User: The target is GreA, a bacterial transcription elongation factor, and the design is a 65-residue minibinder.

Target: MSRAFVREAEGGEGFEELPDRQISPHSNLVTLAGLAHMDEEIGTLRARLAEAQERDDRSDISRVSRDLRYWTHRRATAEVVPDPIDHRHVRFGSTVTFKREDGREQSYRIVGEDEADPAVGTISYVSPLAQALMGKEVGEVALLGHGEAEIISIR

Starting binder: MRRLSPRLAAALRALLELLLNGEISFEEARHEFYRLARHYPDFPDEEEIRRLYREFLREYERMRR

Here is the predicted structure of the unmutated complex.
């Protein structure tokens, strides 16, 4: 258990003392859908802030303001990467199907840090898994943390 | 008492698997956890999210050993 996770729990000690969410040091690469999602999130947060202010709900004001500062910063630094046209090599936005040593096949699309949801098959481009796949071609083997994976297709 | 939606539960299980395999970092897992928990419908408050995150970390530690 790491101390970083305990720090987030400390935000519950005082609603006006919520720390800013950490900003990733990596380039803020996003898909077109990711950019649209950011705009939607910001709009939602602005509406929630107005509602919290009308109720004078200081706890909600603090939480929503923290989140709005995060998304506003991410939107301002977003670098939109169009979907790849060339599928010879794994790159940002690629959907990669690979086969693990135990025979399981998995597919992941490589997306921005704020877009990753492994349940729907997306991973962040900064992840060790994405980095191991990046730049590779069909038929190449990627070295993962606990094994190998052969790239079957790139879309 | 609040139950996880099937989608959130699936997302968190997938996230845990990636973390256990070393295929995402701790910072990524924390970031994705909170983003997913805040995004899925019917999520009520930050204290419940923090409690869920502590359960997630306990599960990681249990399975890592």

What is the site like?

Advisor: It centers on an acidic GreA loop, E113 to V120, and the nearby V126 to L129 stretch, with arginines around the edges. All structures and binding changes here are a computational model's predictions, not measurements.

User: The first trial changes the binder's S to T at position 25 and E to Q at position 28. What happens?

Advisor: The variant is expected to be a stronger binder. T25 rests against target P128, which serine only grazed. Q28 stays against target V126 and S127, but hydrogen-bonds to the backbone of V126 instead of S127. Either substitution could be responsible, and both enter the template, the best design so far.

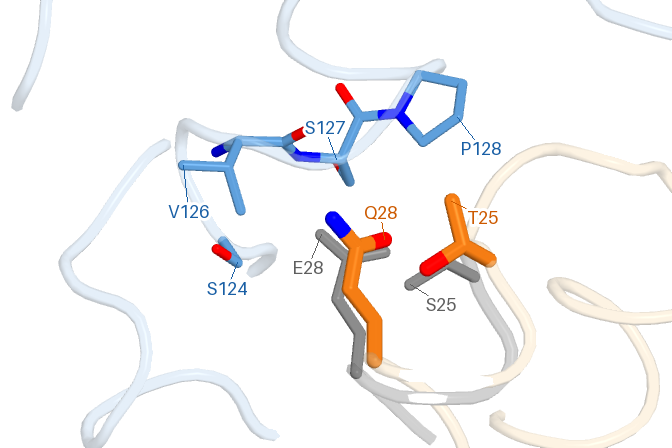
Substitutions to T25 and Q28 near target V126, S127 and P128, with old side chains gray, new ones orange and target residues blue. The close-ups each come from a single predicted structure, whose polar contacts are dashed; the description keeps to bonds found in a majority of the models.

User: What about E to N at position 32 with R to E at position 38?

Advisor: This is computed to be neutral, so the template stays. In a shifted pose, N32 trades packing on target A116 for a hydrogen bond to its backbone. E38 replaces repulsion from target R21 and R66 with a salt bridge to R21 and hydrogen-bonds to target W71, but nears target E41, possibly offsetting the gain.

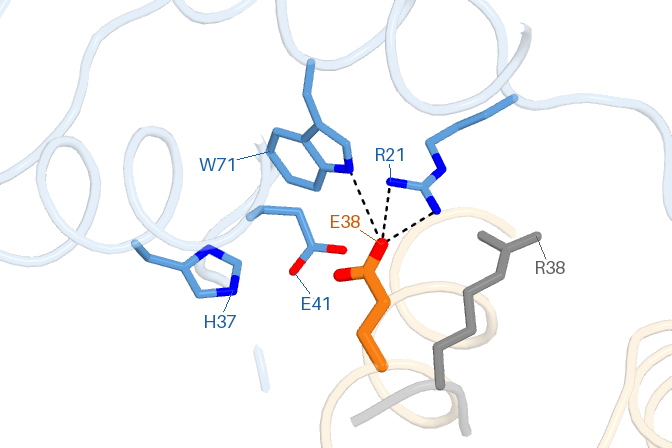
R to E at position 38 near target R21, E41 and W71, with the old binder overlaid on the new pose.

User: And L to Y at position 36 with E to Q at position 46?

Advisor: It underperforms the template in silico. Y36 adds a hydrogen bond to target D117, but Q46 loses the salt bridge to target R66. The pose also moves, separating binder R35 from target D114 and E115, which may outweigh the new bond.

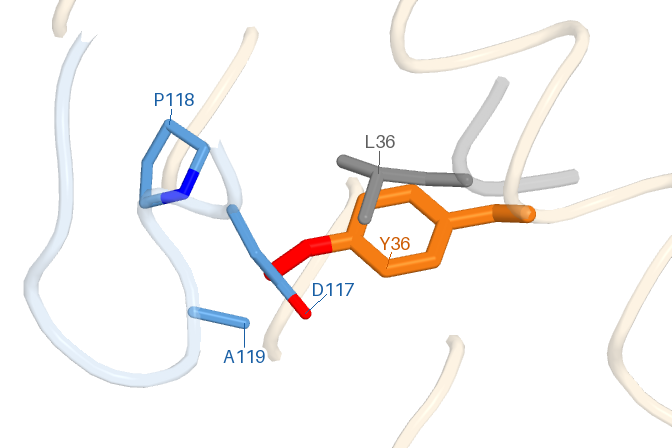
L to Y at position 36 near target D117 and P118.

User: How about R to W at position 35 and Y to F at position 40?

Advisor: A much weaker binder is expected. R35 hydrogen-bonded to the backbone of target D114 and A116, while Y40 brushed target D117. The variant cannot be placed reliably, so losing that backbone grip is only a plausible cause.

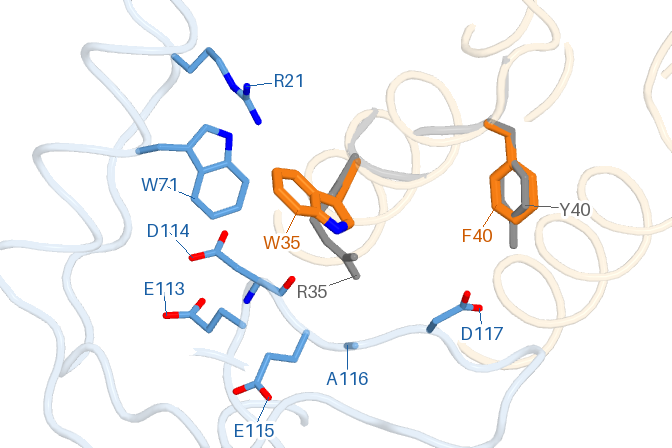
Substitutions to W35 and F40, overlaid on the template's pose near target E113 to D117.

User: A to G at position 10, with Q to E at position 28?

Advisor: That is computed to be strongly unfavorable. E28 returns its hydrogen bond to target S127, and G10 loses a faint contact with target A119. These small changes explain little, though glycine may destabilize the helix and a charge at 28 may be costly to bury.

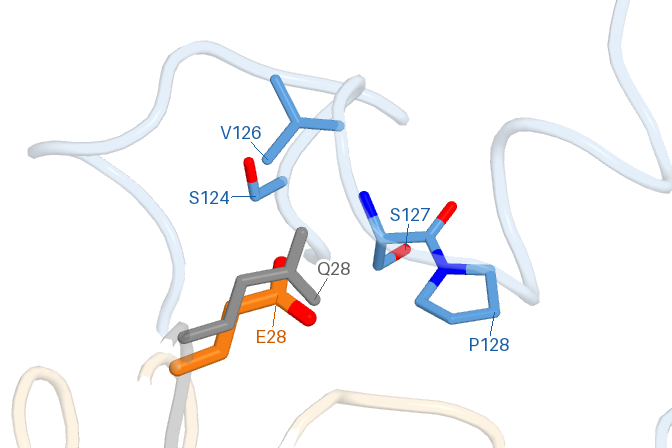
Q to E at position 28 near target V126 and S127.

User: What if Q to E at position 28 comes with N to R at position 21?

Advisor: It also underperforms badly in silico. Binder R21 approaches the similarly charged target R104, and E28 leaves target V126 for L129, bonding to S127 too. As the pose shifts, binder L15 and L18 come off target P118, and E23 loses target R100. Neither substitution can be blamed alone.

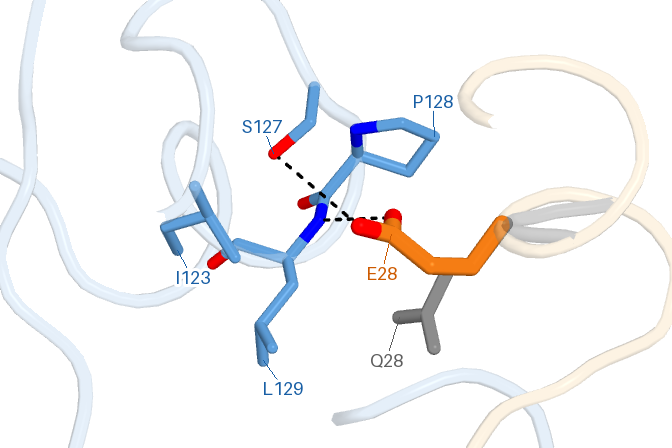
Q to E at position 28 near target S127 and L129, with the old binder overlaid on the new pose.

User: What does E to D at position 23 with E to Q at position 32 do?

Advisor: It performs about like the template in silico and is not kept. The shorter D23 preserves the salt bridge to target R100 and the backbone hydrogen bond to target L129. Q32 loosens contact with target A116.

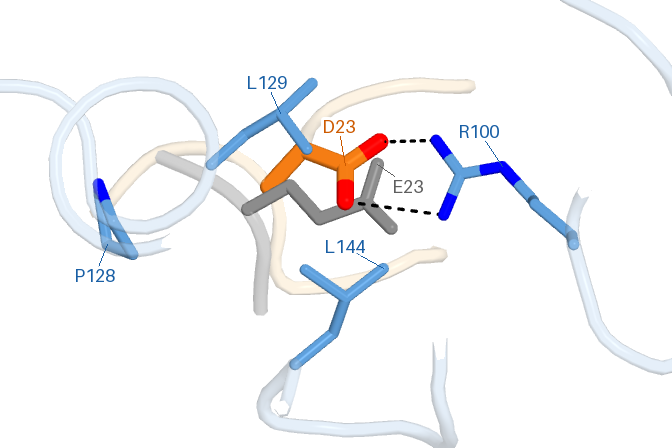
E to D at position 23 near target R100 and L129.

User: And P to D at both positions 41 and 44?

Advisor: This outperforms the template in silico, and both substitutions carry forward. Neither loop proline had a lasting target contact, nor does D41, and D44 only grazes target R63. Contacts do not explain the gain, though loop geometry or longer-range attraction might.

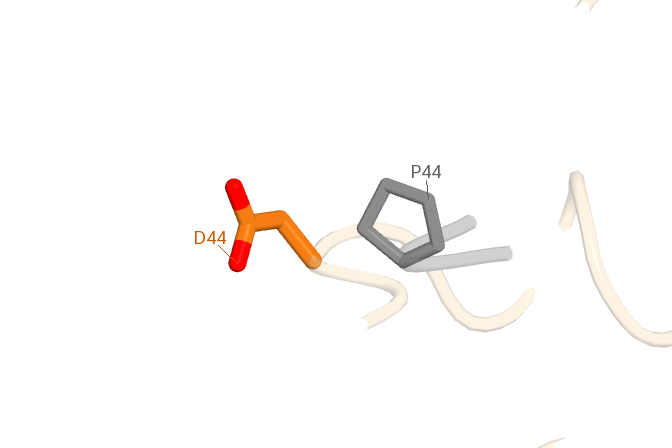
P to D at position 44, with no target residue close enough to draw.

User: What comes of R to Y at position 30 and L to V at position 36?

Advisor: Predicted binding is about unchanged, so the new template stands. Y30 gives up target P19, V36 scarcely reaches target D117, and binder Y40 lets go of it. The shifted pose may compensate, partly through a salt bridge from binder R7 to D117.

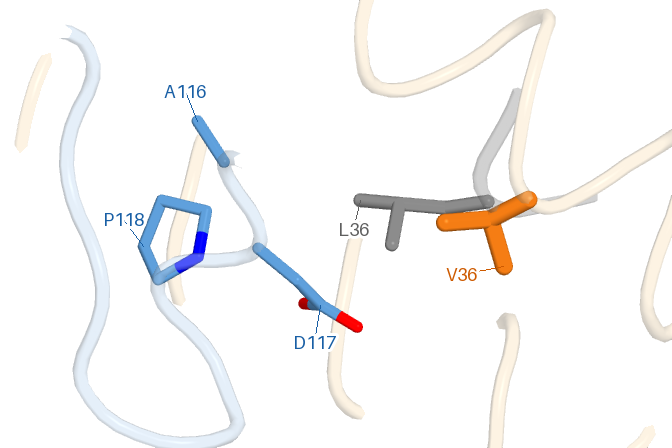
L to V at position 36 near target D117.

User: L to A at position 18, with R to I at position 38?

Advisor: The pair is computed to be highly unfavorable. A18 loses the leucine's packing on target P118, and the binder docks differently. I38 removes repulsion from target R21, but that may not repay the lost hydrophobic contact.

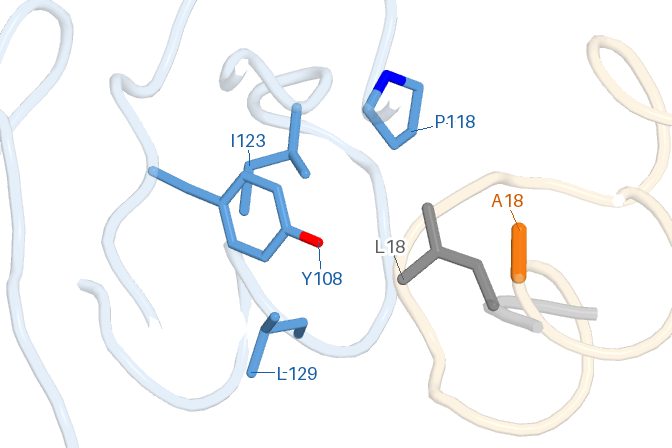
L to A at position 18 near target Y108, P118 and I123.

User: How does N to D at position 21 with H to F at position 31 fare?

Advisor: It is expected to bind about equally well, and the template stays. D21 gains a salt bridge to target R104 as binder E17 loses its own. F31 lies against target E113, replacing histidine's hydrogen bonds to E113 and D114. These exchanges may cancel.

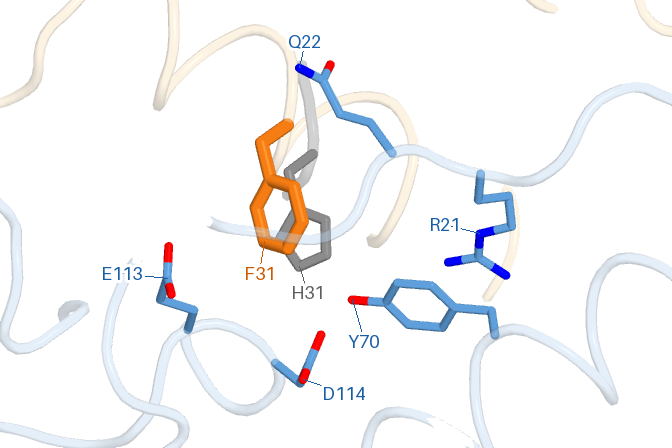
H to F at position 31 near target E113 and D114.

User: What about L to P at position 18 and I to A at position 24?

Advisor: This is expected to be a far weaker binder. L18 sat against target P118, and I24 lightly touched target S127 and P128. No dependable pose emerges for the variant, perhaps because proline disrupts the first helix.

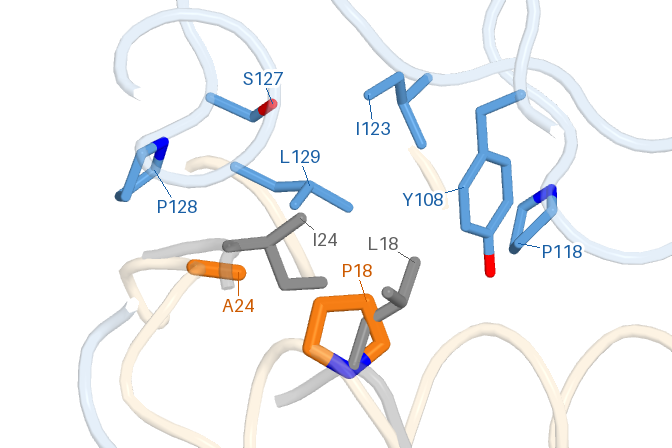
Substitutions to P18 and A24, overlaid on the template's pose near target P118 and P128.

User: And E to Q at position 17 with E to D at position 23?

Advisor: The computed effect is neutral, and neither is kept. Q17 drops the salt bridge to target R104, suggesting it is dispensable, while D23 again holds target R100 and L129.

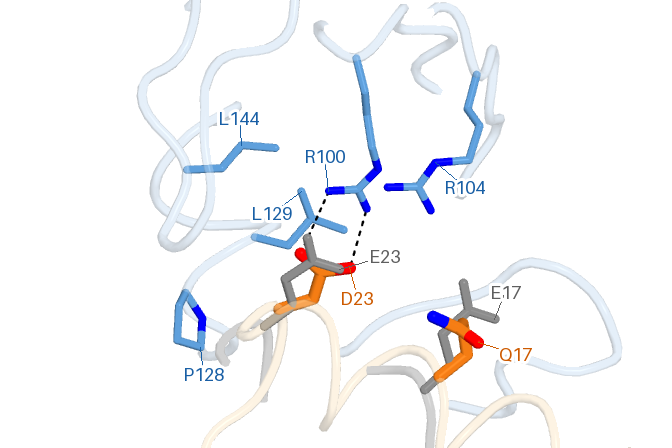
Substitutions to Q17 and D23 near target R100, R104 and L129.

User: What about the trial with E to W at position 32 and R to D at position 64?

Advisor: It underperforms by a wide margin in silico. W32 extends packing from target A116 to P118, I123 and S124, while position 64 stays off the interface. The contacts give no clear reason, but crowding or altered binder charge could matter.

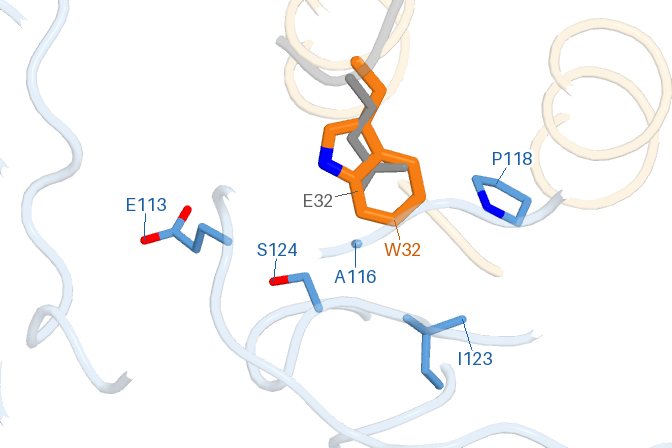
E to W at position 32 near target A116, P118, I123 and S124.

User: L to W at position 18, with F to N at position 26?

Advisor: Together they are computed to be very unfavorable. W18 keeps target P118 and adds Y108 and I123, but binder L15 loses P118. Position 26 has no steady target contact either way, so losing phenylalanine may instead harm the binder's fold.

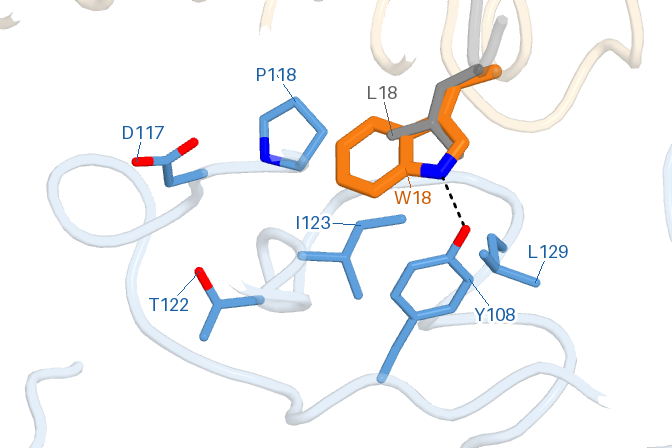
L to W at position 18 near target Y108, P118 and I123.

User: And L to E at position 36 with D to A at position 44?

Advisor: A much weaker binder is expected. E36 puts a negative charge where leucine lay against target D117, and binder Y40 loses its packing there. Repulsion is a likely cause, although A44 also gives up a slight contact with target R63.

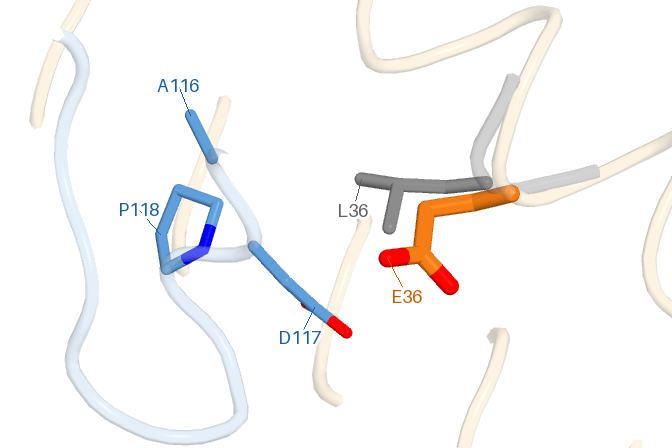
L to E at position 36 near target D117.

User: Which design is best overall?

Advisor: The template carrying T25, Q28, D41 and D44 is expected to be a far stronger binder than the start, with a confidently predicted interface.

Its sequence is: MRRLSPRLAAALRALLELLLNGEITFEQARHEFYRLARHYDDFDDEEEIRRLYREFLREYERMRR

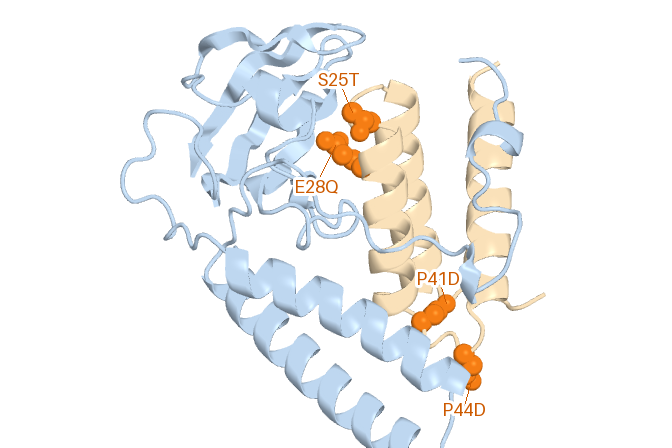
The final complex, with the target pale blue, the binder pale orange and substituted side chains as orange spheres.

User: What does this target want from a binder?

Advisor: The predictions favor nonpolar binder residues A14, L15 and L18 around target P118, R35 bonding to the acidic loop's backbone, and L36 and Y40 against target D117. Position 23 takes either E or D opposite target R100, and position 31 appears to accept H or F. T25 with neutral Q28 suits target V126 to P128, and aspartates at 41 and 44 are favored over prolines.

Since substitutions come in pairs, individual warnings are inferences. The predictions argue against acids at binder positions 28 and 36, tryptophan at 32 or 35, replacing L18 with A, P or W, and glycine or proline within the first helix.